Researcher: The target is a DUF4262 domain-containing protein from Micromonosporaceae.

Target sequence: MRGRNWQPTERTGGPIDEVFDNLRQNIPHLLIERLDVTHPSDDDNVYFLGVSPRPDLVQIDTAPHGQPPFIIEADQRIVTDDPLHAATTTRAWLDQLTA

Starting antibody Fv, numbered sequentially along each chain: VH: DVQLQESGPSLVKPSQTLSLTCSVTGDKIRSYSWSWIRKFPGNRLEYMGYVSVKGDPYYNPSLKSRISITRDTSKNQYYLDLNSVTTEDTATYYCANTDDGYWGQGTLVTVSA VL: DIVLTQSPATLSVTPGNSVSLSCRASQSVSNKLHWYQQKSHESPRLLIKAASTRLSGIPSRFSGSGSGTDFTLSINSVETEDFGMYFCQQFADWQLTFGGGTKLEIK

Modelled complex:
Amino acid sequence: MRGRNWQPTERTGGPIDEVFDNLRQNIPHLLIERLDVTHPSDDDNVYFLGVSPRPDLVQIDTAPHGQPPFIIEADQRIVTDDPLHAATTTRAWLDQLTA
Amino acid sequence: DVQLQESGPSLVKPSQTLSLTCSVTGDKIRSYSWSWIRKFPGNRLEYMGYVSVKGDPYYNPSLKSRISITRDTSKNQYYLDLNSVTTEDTATYYCANTDDGYWGQGTLVTVSA
Amino acid sequence: DIVLTQSPATLSVTPGNSVSLSCRASQSVSNKLHWYQQKSHESPRLLIKAASTRLSGIPSRFSGSGSGTDFTLSINSVETEDFGMYFCQQFADWQLTFGGGTKLEIK
């Protein structure tokens, strides 16, 4: 699986930016990668989140421009429109998967 | 180490639906796009289509509405359905991720009365 | 669609000699071209990604070059295990296509 590093200064312009800001503030060594598509028709609104050295423990899918619905997936899967719910769930799952 | 394995019938009658399963081990399929590719007698390769990381399918126009590619991330499998087959659909069918070089061993499907 | 023309169709070589295989695209594909090897009764094996990037585990005698419409796979000092079919595949367009292949055989 191929992703490019999603830098702290990068913005989609949508509510997912709030989710990423929250997670970066609360998780040391958080890795966020955005899907790097090689096929021109692929949707690249997919993010992989992990804690070094494990870069893809949780996947978050968004609509274009970082808009909900957010699909959060690891061993479990949820769909939410709420950035806070997405952030708290992702944090909880990252904590569980790194314990 | 990602491994792919095709499964399904080796013989299908004309006008029926050819259904194949690709089982993936070594990683979760949700992190990749997955293709179906077939090789005709005479060594011609045809890209049939793929399902994206978000689960959206894309199909070769030559197969139009005859083809369906789907996935089940909970089973770590993805599928090919090819409707209304003819003898011209006789080929070896591969599941693959071409960008990372993951290929199944291939399964020969013969379409014959 | 983008047509890939591979030449020659068959290439006979004595082990130890070097060869070059050609793939020509009907329109520019930038560097978005893969090279595969396929031996009898085996699945394709990706050798070269994106025109020139050799995958891990591929012997250094394999190399790829070119961009745009003209691409070359080079095999330095061919070994007996290298005989088989070689295909190029482009991914510049949503409709992926393969070349017709070059058969590399012992002279």

Modeller: Every structure and binding outcome here is computed, not measured.

Researcher: What does VH Y32F do? Tyr32, in CDR-H1, rests against the target's Met1.

Modeller: Predicted binding is about the same, so the starting design remains the running best. Phe32 only grazes target Arg2, and VL Trp94 loses its backbone hydrogen bond to target His39. The tyrosine hydroxyl seems to contribute little.

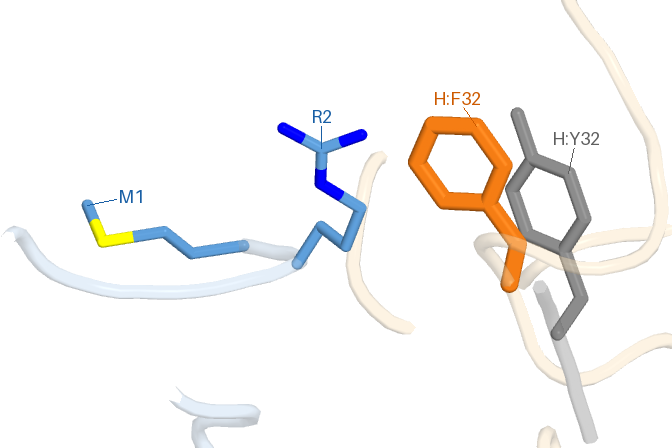
VH Y32F near target Met1 and Arg2, with the old side chain gray, the new one orange and target residues blue. These views use one predicted model apiece and draw its polar contacts as dashes; some don't hold up in repeat predictions, and the text doesn't count them.

Researcher: How about VH V53A? Val53, in CDR-H2, sits against Leu35 and Val46 on the target's strands.

Modeller: That is predicted to impair binding. The variant has no reliable placement on the target, so its contacts are unknown. Alanine is probably too short to cover the hydrophobic patch that valine's branched side chain reaches.

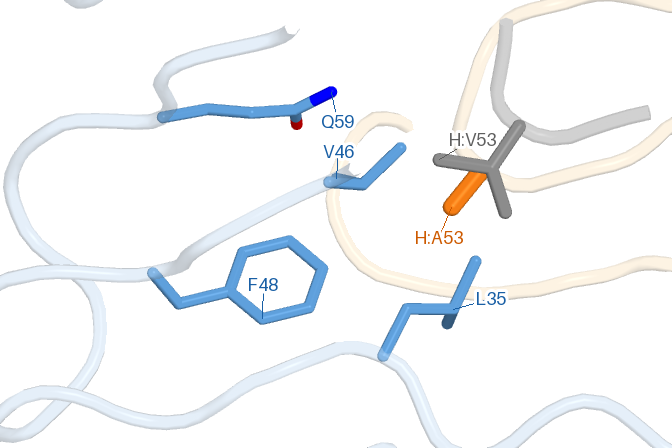
VH V53A with target Leu35, Val46, Phe48 and Gln59.

Researcher: Next door is VH K54E. Lys54 forms a salt bridge with target Asp43, lies along Val46 and Asp61, and hydrogen-bonds to the Thr62 backbone.

Modeller: The modelled interaction gets much weaker, and the binding geometry becomes uncertain. Glutamate would put a negative charge near the target's aspartates, likely turning attraction into repulsion.

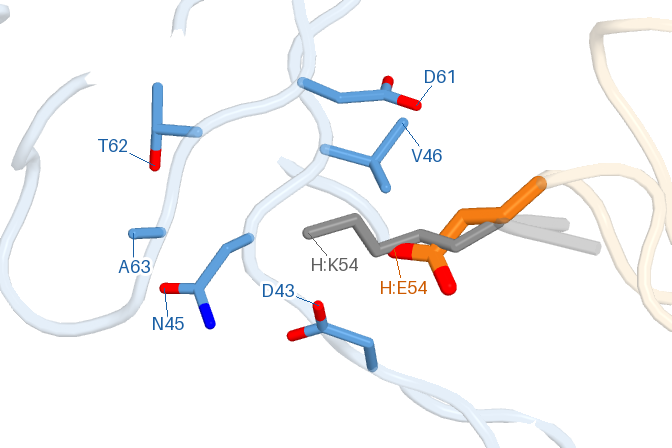
VH K54E with target Asp43, Val46, Asp61 and Thr62.

Researcher: What about VH Y58F with VL A92L/L96G? VH Tyr58 contacts target Ser41 and hydrogen-bonds to its backbone. In CDR-L3, Ala92 brushes target Pro40 and Leu96 leans on target His39.

Modeller: This variant scores level with the running best and is set aside. VH Phe58 still meets Ser41, without the hydrogen bond. VL Leu92 remains marginal, VL Gly96 has no lasting contact, and VL Trp94 loses its backbone bond to His39. The lost interactions look dispensable, though the mutations could offset one another.

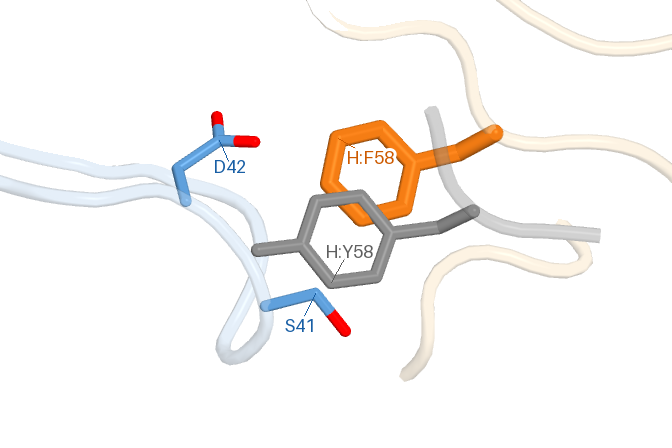
VH Y58F with target Ser41 and Asp42.

Researcher: And VH K54A, replacing the lysine that reaches target Asp43, Val46, Asp61 and Thr62?

Modeller: It is predicted to bind far more weakly, with no dependable docking arrangement. Alanine brings no opposing charge, so repulsion is unlikely to be the whole story with glutamate. Lysine's own reach and positive charge appear to matter.

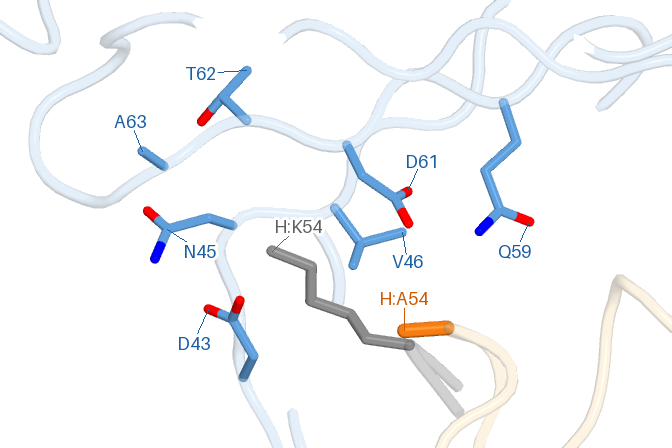
VH K54A with target Asp43, Val46, Asp61 and Thr62.

Researcher: What happens with VL F91Y? Phe91, in CDR-L3, lies against target Thr38.

Modeller: The modelled interface neither improves nor deteriorates appreciably, so phenylalanine stays. Tyr91 makes no persistent contact with the target, suggesting that the ring's contact with Thr38 is worth little.

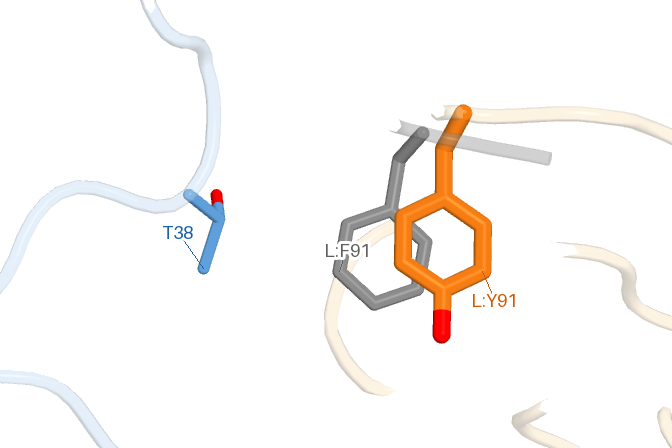
VL F91Y beside target Thr38.

Researcher: Take VH S31G. Ser31, in CDR-H1, touches target Met1.

Modeller: This is predicted to improve binding greatly, and it becomes the running best. The Gly31 backbone hydrogen-bonds to target Arg2 and Gln59. VH Lys28 and Arg30 gain salt bridges to target Asp56, and the VH Val53 backbone bonds to Gln59. Meanwhile VH Asp99 loses its hold on target Thr38, and VH Tyr50 no longer presses against target Asp42. Having no side chain, glycine probably lets the loop settle closer or adopt a backbone shape that serine disfavors.

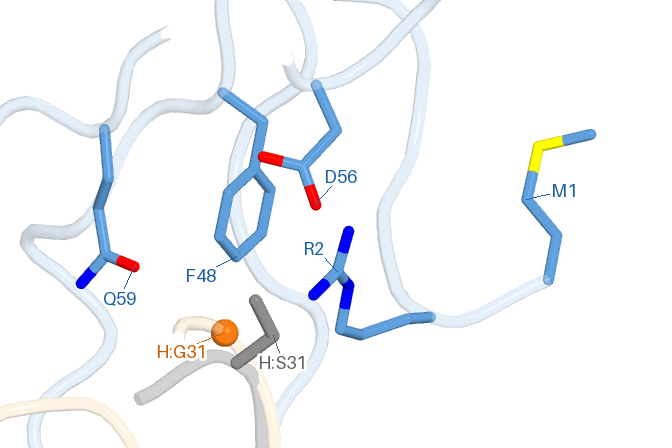
VH S31G with target Met1, Arg2, Asp56 and Gln59.

Researcher: Then what does VH G31A do, given glycine's backbone bonds to target Arg2 and Gln59?

Modeller: The variant scores far below the running best. Ala31 rests on Arg2 without those bonds, and the VH Lys28 bridge to target Asp56 disappears. VH Asp99 regains target Thr38 and VL Leu96 meets target His39, but that does not compensate. As with serine, even a small side chain seems to obstruct the close backbone fit.

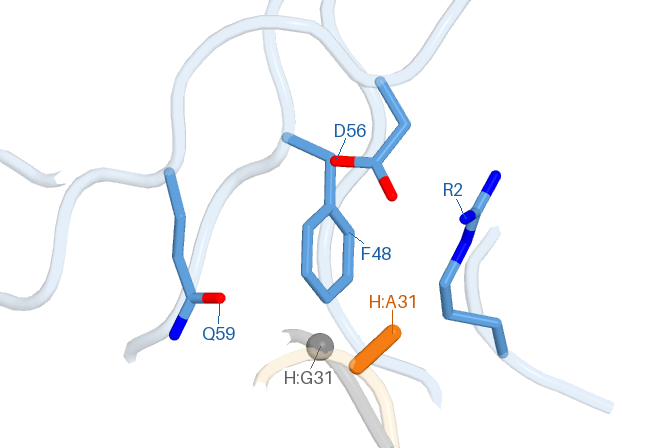
VH G31A with target Arg2, Phe48, Asp56 and Gln59.

Researcher: How does VL D93G fare? Asp93, in CDR-L3, only skims target His39.

Modeller: Predicted binding hardly changes, and the mutation is not kept. Gly93 has no stable target contact. VH Tyr50 gains contact with His39 and VL Trp94 with target Ser41, while VH Lys28 loses its bridge to target Asp56. Position 93 looks peripheral, and that bridge alone probably does not explain the benefit of VH Gly31.

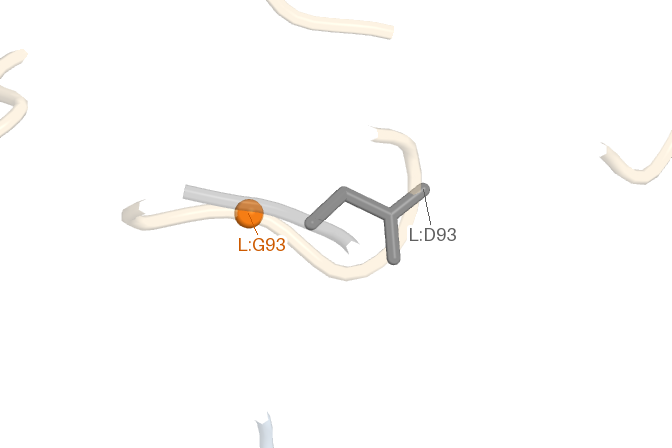
VL D93G, with no target residue close enough to be drawn.

Researcher: Consider VH G31Y/V53S/Y58W. Gly31 bonds to target Arg2 and Gln59. Val53 covers target Leu35, Val46 and Phe48 and bonds to Gln59 through its backbone, while Tyr58 just reaches target Ser41.

Modeller: The modelled interface deteriorates sharply, and no trustworthy pose emerges. The mutations cannot be judged separately, but earlier variants suggest two problems: tyrosine adds bulk where even alanine is unfavorable, and serine puts a small polar group on a hydrophobic patch.

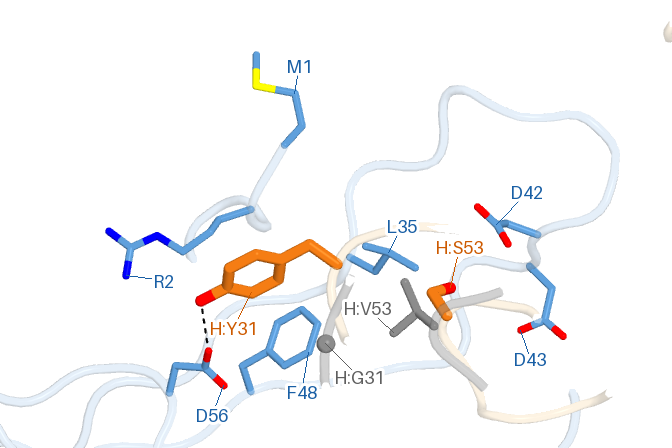
VH G31Y/V53S with target Arg2, Leu35, Phe48 and Asp56.

Researcher: What about VH Y50V/Y58I with VL F91N? In CDR-H2, Tyr50 hydrogen-bonds to target Asp42 and Tyr58 grazes target Ser41. VL Phe91 lightly touches target Thr38 and His39.

Modeller: The modelled interaction gets stronger, and all three mutations enter the running best. VH Val50 now sits against His39, VH Ile58 against Ser41, and VL Asn91 against target Pro40. His39 also gains contact with VH Ser33 and a hydrogen bond from framework VH Tyr47. The VH Val53 backbone bonds to Asp42, while VH Lys54 loses some packing with target Asp43. Replacing the aromatic rings may give this target loop room to settle in, though this variant cannot show which replacement matters.

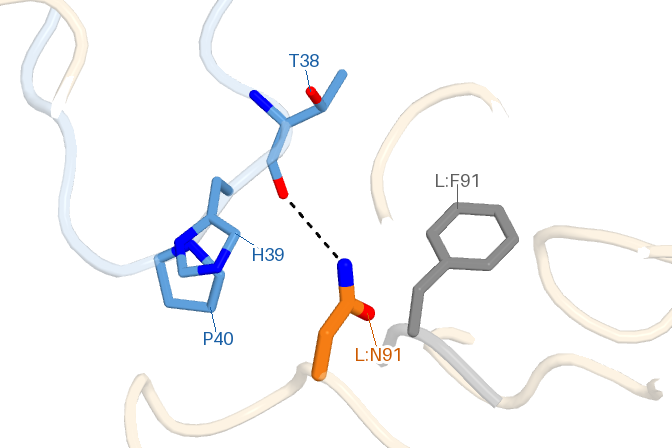
VL F91N with target Thr38, His39 and Pro40.

Researcher: Now take VH K28L/D99S with VL L96R. VH Lys28 is at the fringe of target Asp56. VH Asp99, in CDR-H3, contacts target Thr38 and His39, hydrogen-bonding to the former and to the latter's backbone. VL Leu96 lies against target Pro40.

Modeller: The combination is predicted to impair binding severely, and its position on the target is unresolved. Serine may fail to reproduce aspartate's hydrogen bonds, or a long, charged arginine may crowd Pro40. No single mutation can be blamed.

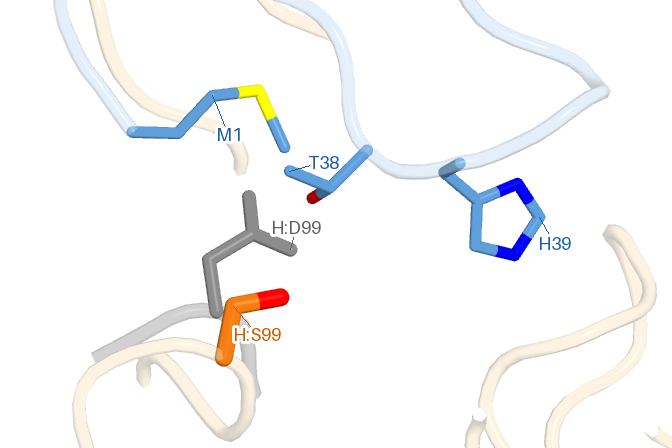
VH D99S with target Met1, Thr38 and His39.

Researcher: And VH S52R/D99G with VL D93E? VH Ser52 brushes target Ser41 and Asp42, VH Asp99 holds target Thr38 and His39, and VL Asp93 skims target Pro40.

Modeller: This one scores below the running best. VH Arg52 contacts Ser41 and bonds to its backbone, but VH Gly99 only grazes Thr38, and VL Glu93 stays marginal. VH Arg30 gains a bond to the target's Leu57 backbone while losing contact with Glu73. VH Gly31 loses its bond to target Gln59, and VH Lys54 its contact with target Asn45. Losing the Asp99 interactions is a plausible cause, but arginine's bulk could also shift the fit.

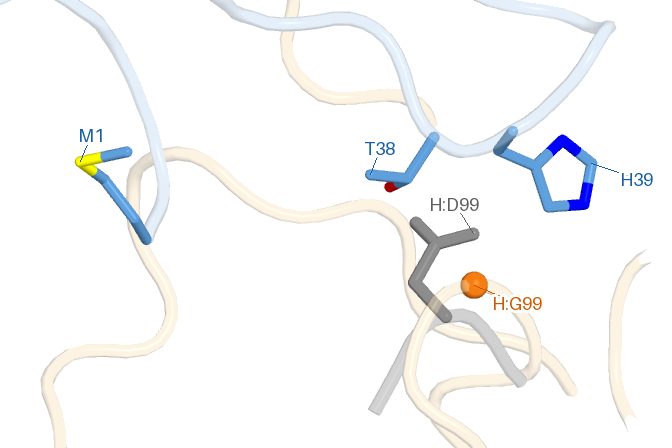
VH D99G with target Met1, Thr38 and His39.

Researcher: What does VL W94P do? Trp94, in CDR-L3, lies across target Pro40 and Ser41.

Modeller: The variant is predicted to bind more tightly and takes over as the running best. Pro94 keeps only the Pro40 contact, so the contacts do not explain the gain. Proline may stiffen CDR-L3 in a suitable shape.

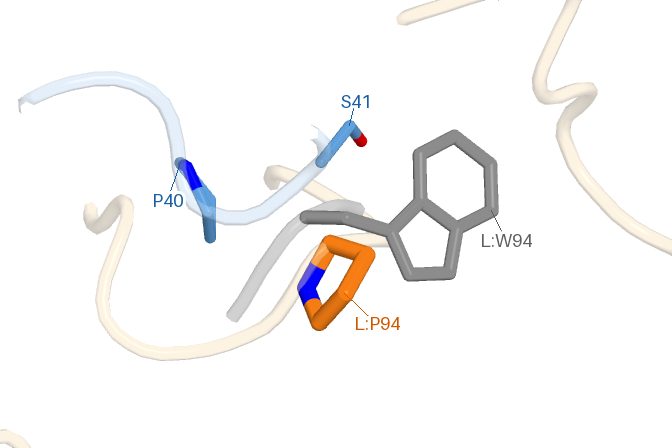
VL W94P with target Pro40 and Ser41.

Researcher: How about VH V50Y, restoring the original residue? Val50 rests against target His39.

Modeller: The modelled interaction weakens, so valine stays. Tyr50 makes only slight contact with target Asp42. VH Tyr47 loses its hydrogen bond to His39, and VH Val53 loses both its packing and its backbone bond with Asp42. This isolates position 50 and suggests that the smaller residue lets its neighbors reach the target loop.

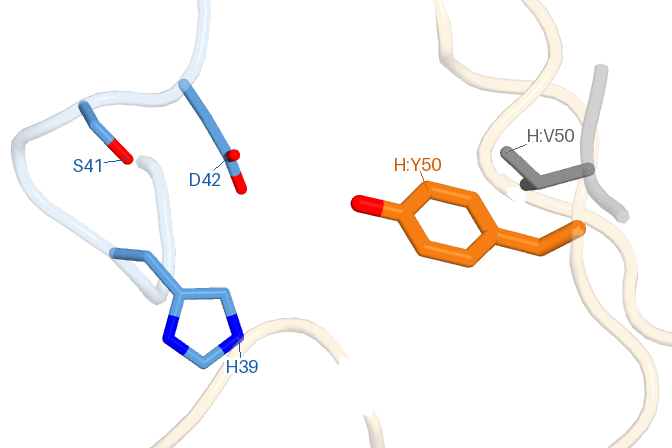
VH V50Y with target His39, Ser41 and Asp42.

Researcher: What about VH S52Y? Ser52, in CDR-H2, is only lightly in touch with target Ser41 and Asp42.

Modeller: It scores far below the running best, with no convincing bound arrangement. There is probably too little room for a rigid ring. The variant carrying a bulky arginine here also falls short, although it includes other mutations.

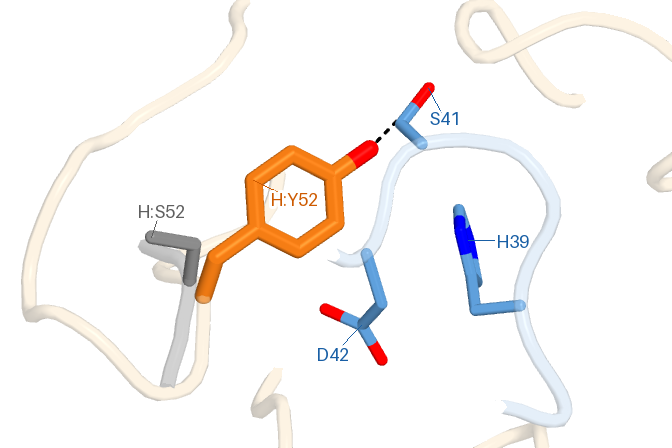
VH S52Y with target His39, Ser41 and Asp42.

Researcher: And VH K54T? Lys54 now bridges to target Asp43, lies along Asn45, Val46 and Asp61, and bonds to the Thr62 backbone.

Modeller: That is predicted to impair binding, and lysine is retained. Thr54 keeps only the Asp61 contact. Like alanine and glutamate, it lacks the long, positively charged side chain that this acidic site seems to prefer.

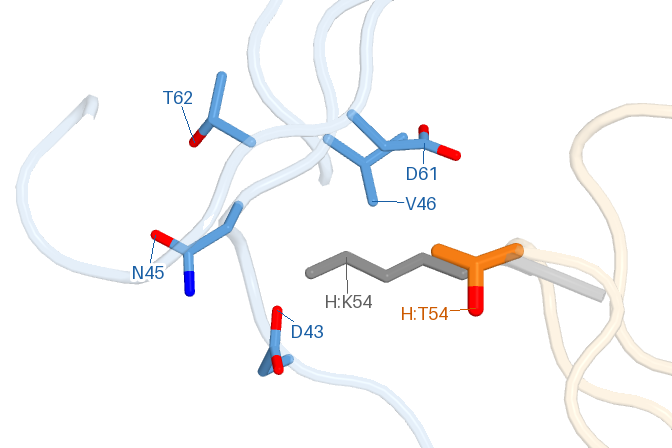
VH K54T with target Asp43, Asn45, Val46, Asp61 and Thr62.

Researcher: Which design comes out best overall?

Modeller: The one carrying VH S31G/Y50V/Y58I and VL F91N/W94P. It is predicted to bind far more tightly than the starting design, and its interface is modelled with confidence.

Final sequences: VH: DVQLQESGPSLVKPSQTLSLTCSVTGDKIRGYSWSWIRKFPGNRLEYMGVVSVKGDPIYNPSLKSRISITRDTSKNQYYLDLNSVTTEDTATYYCANTDDGYWGQGTLVTVSA VL: DIVLTQSPATLSVTPGNSVSLSCRASQSVSNKLHWYQQKSHESPRLLIKAASTRLSGIPSRFSGSGSGTDFTLSINSVETEDFGMYFCQQNADPQLTFGGGTKLEIK

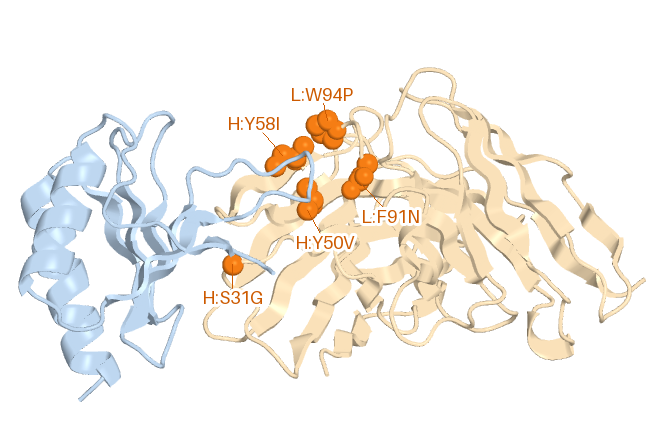
The whole final complex, with the target pale blue, the binder pale orange and side chains that differ from the start as orange spheres.

Researcher: So what does this target want from a binder?

Modeller: The predictions favor glycine at VH 31, with its backbone against target Arg2. They favor lysine at VH 54 for the site around target Asp43 and Asp61, and a hydrophobic residue such as valine at VH 53 over target Leu35 and Val46. VH Lys28 and Arg30 also pair with target Asp56, and framework VH Arg71 and Thr73 with target Glu73, though none of these is tested alone.

Around the target loop from Thr38 to Asp42, they favor compact side chains: valine at VH 50 by His39, serine at VH 52, and proline at VL 94 by Pro40. VH Ile58 and VL Asn91 fit this pattern but are supported only in combination. VH Asp99, bonded to Thr38, looks worth keeping, with the same caveat.

The predictions argue against any side chain at VH 31, shrinking VH 53, a short or acidic residue at VH 54, and aromatic bulk at VH 50 or 52.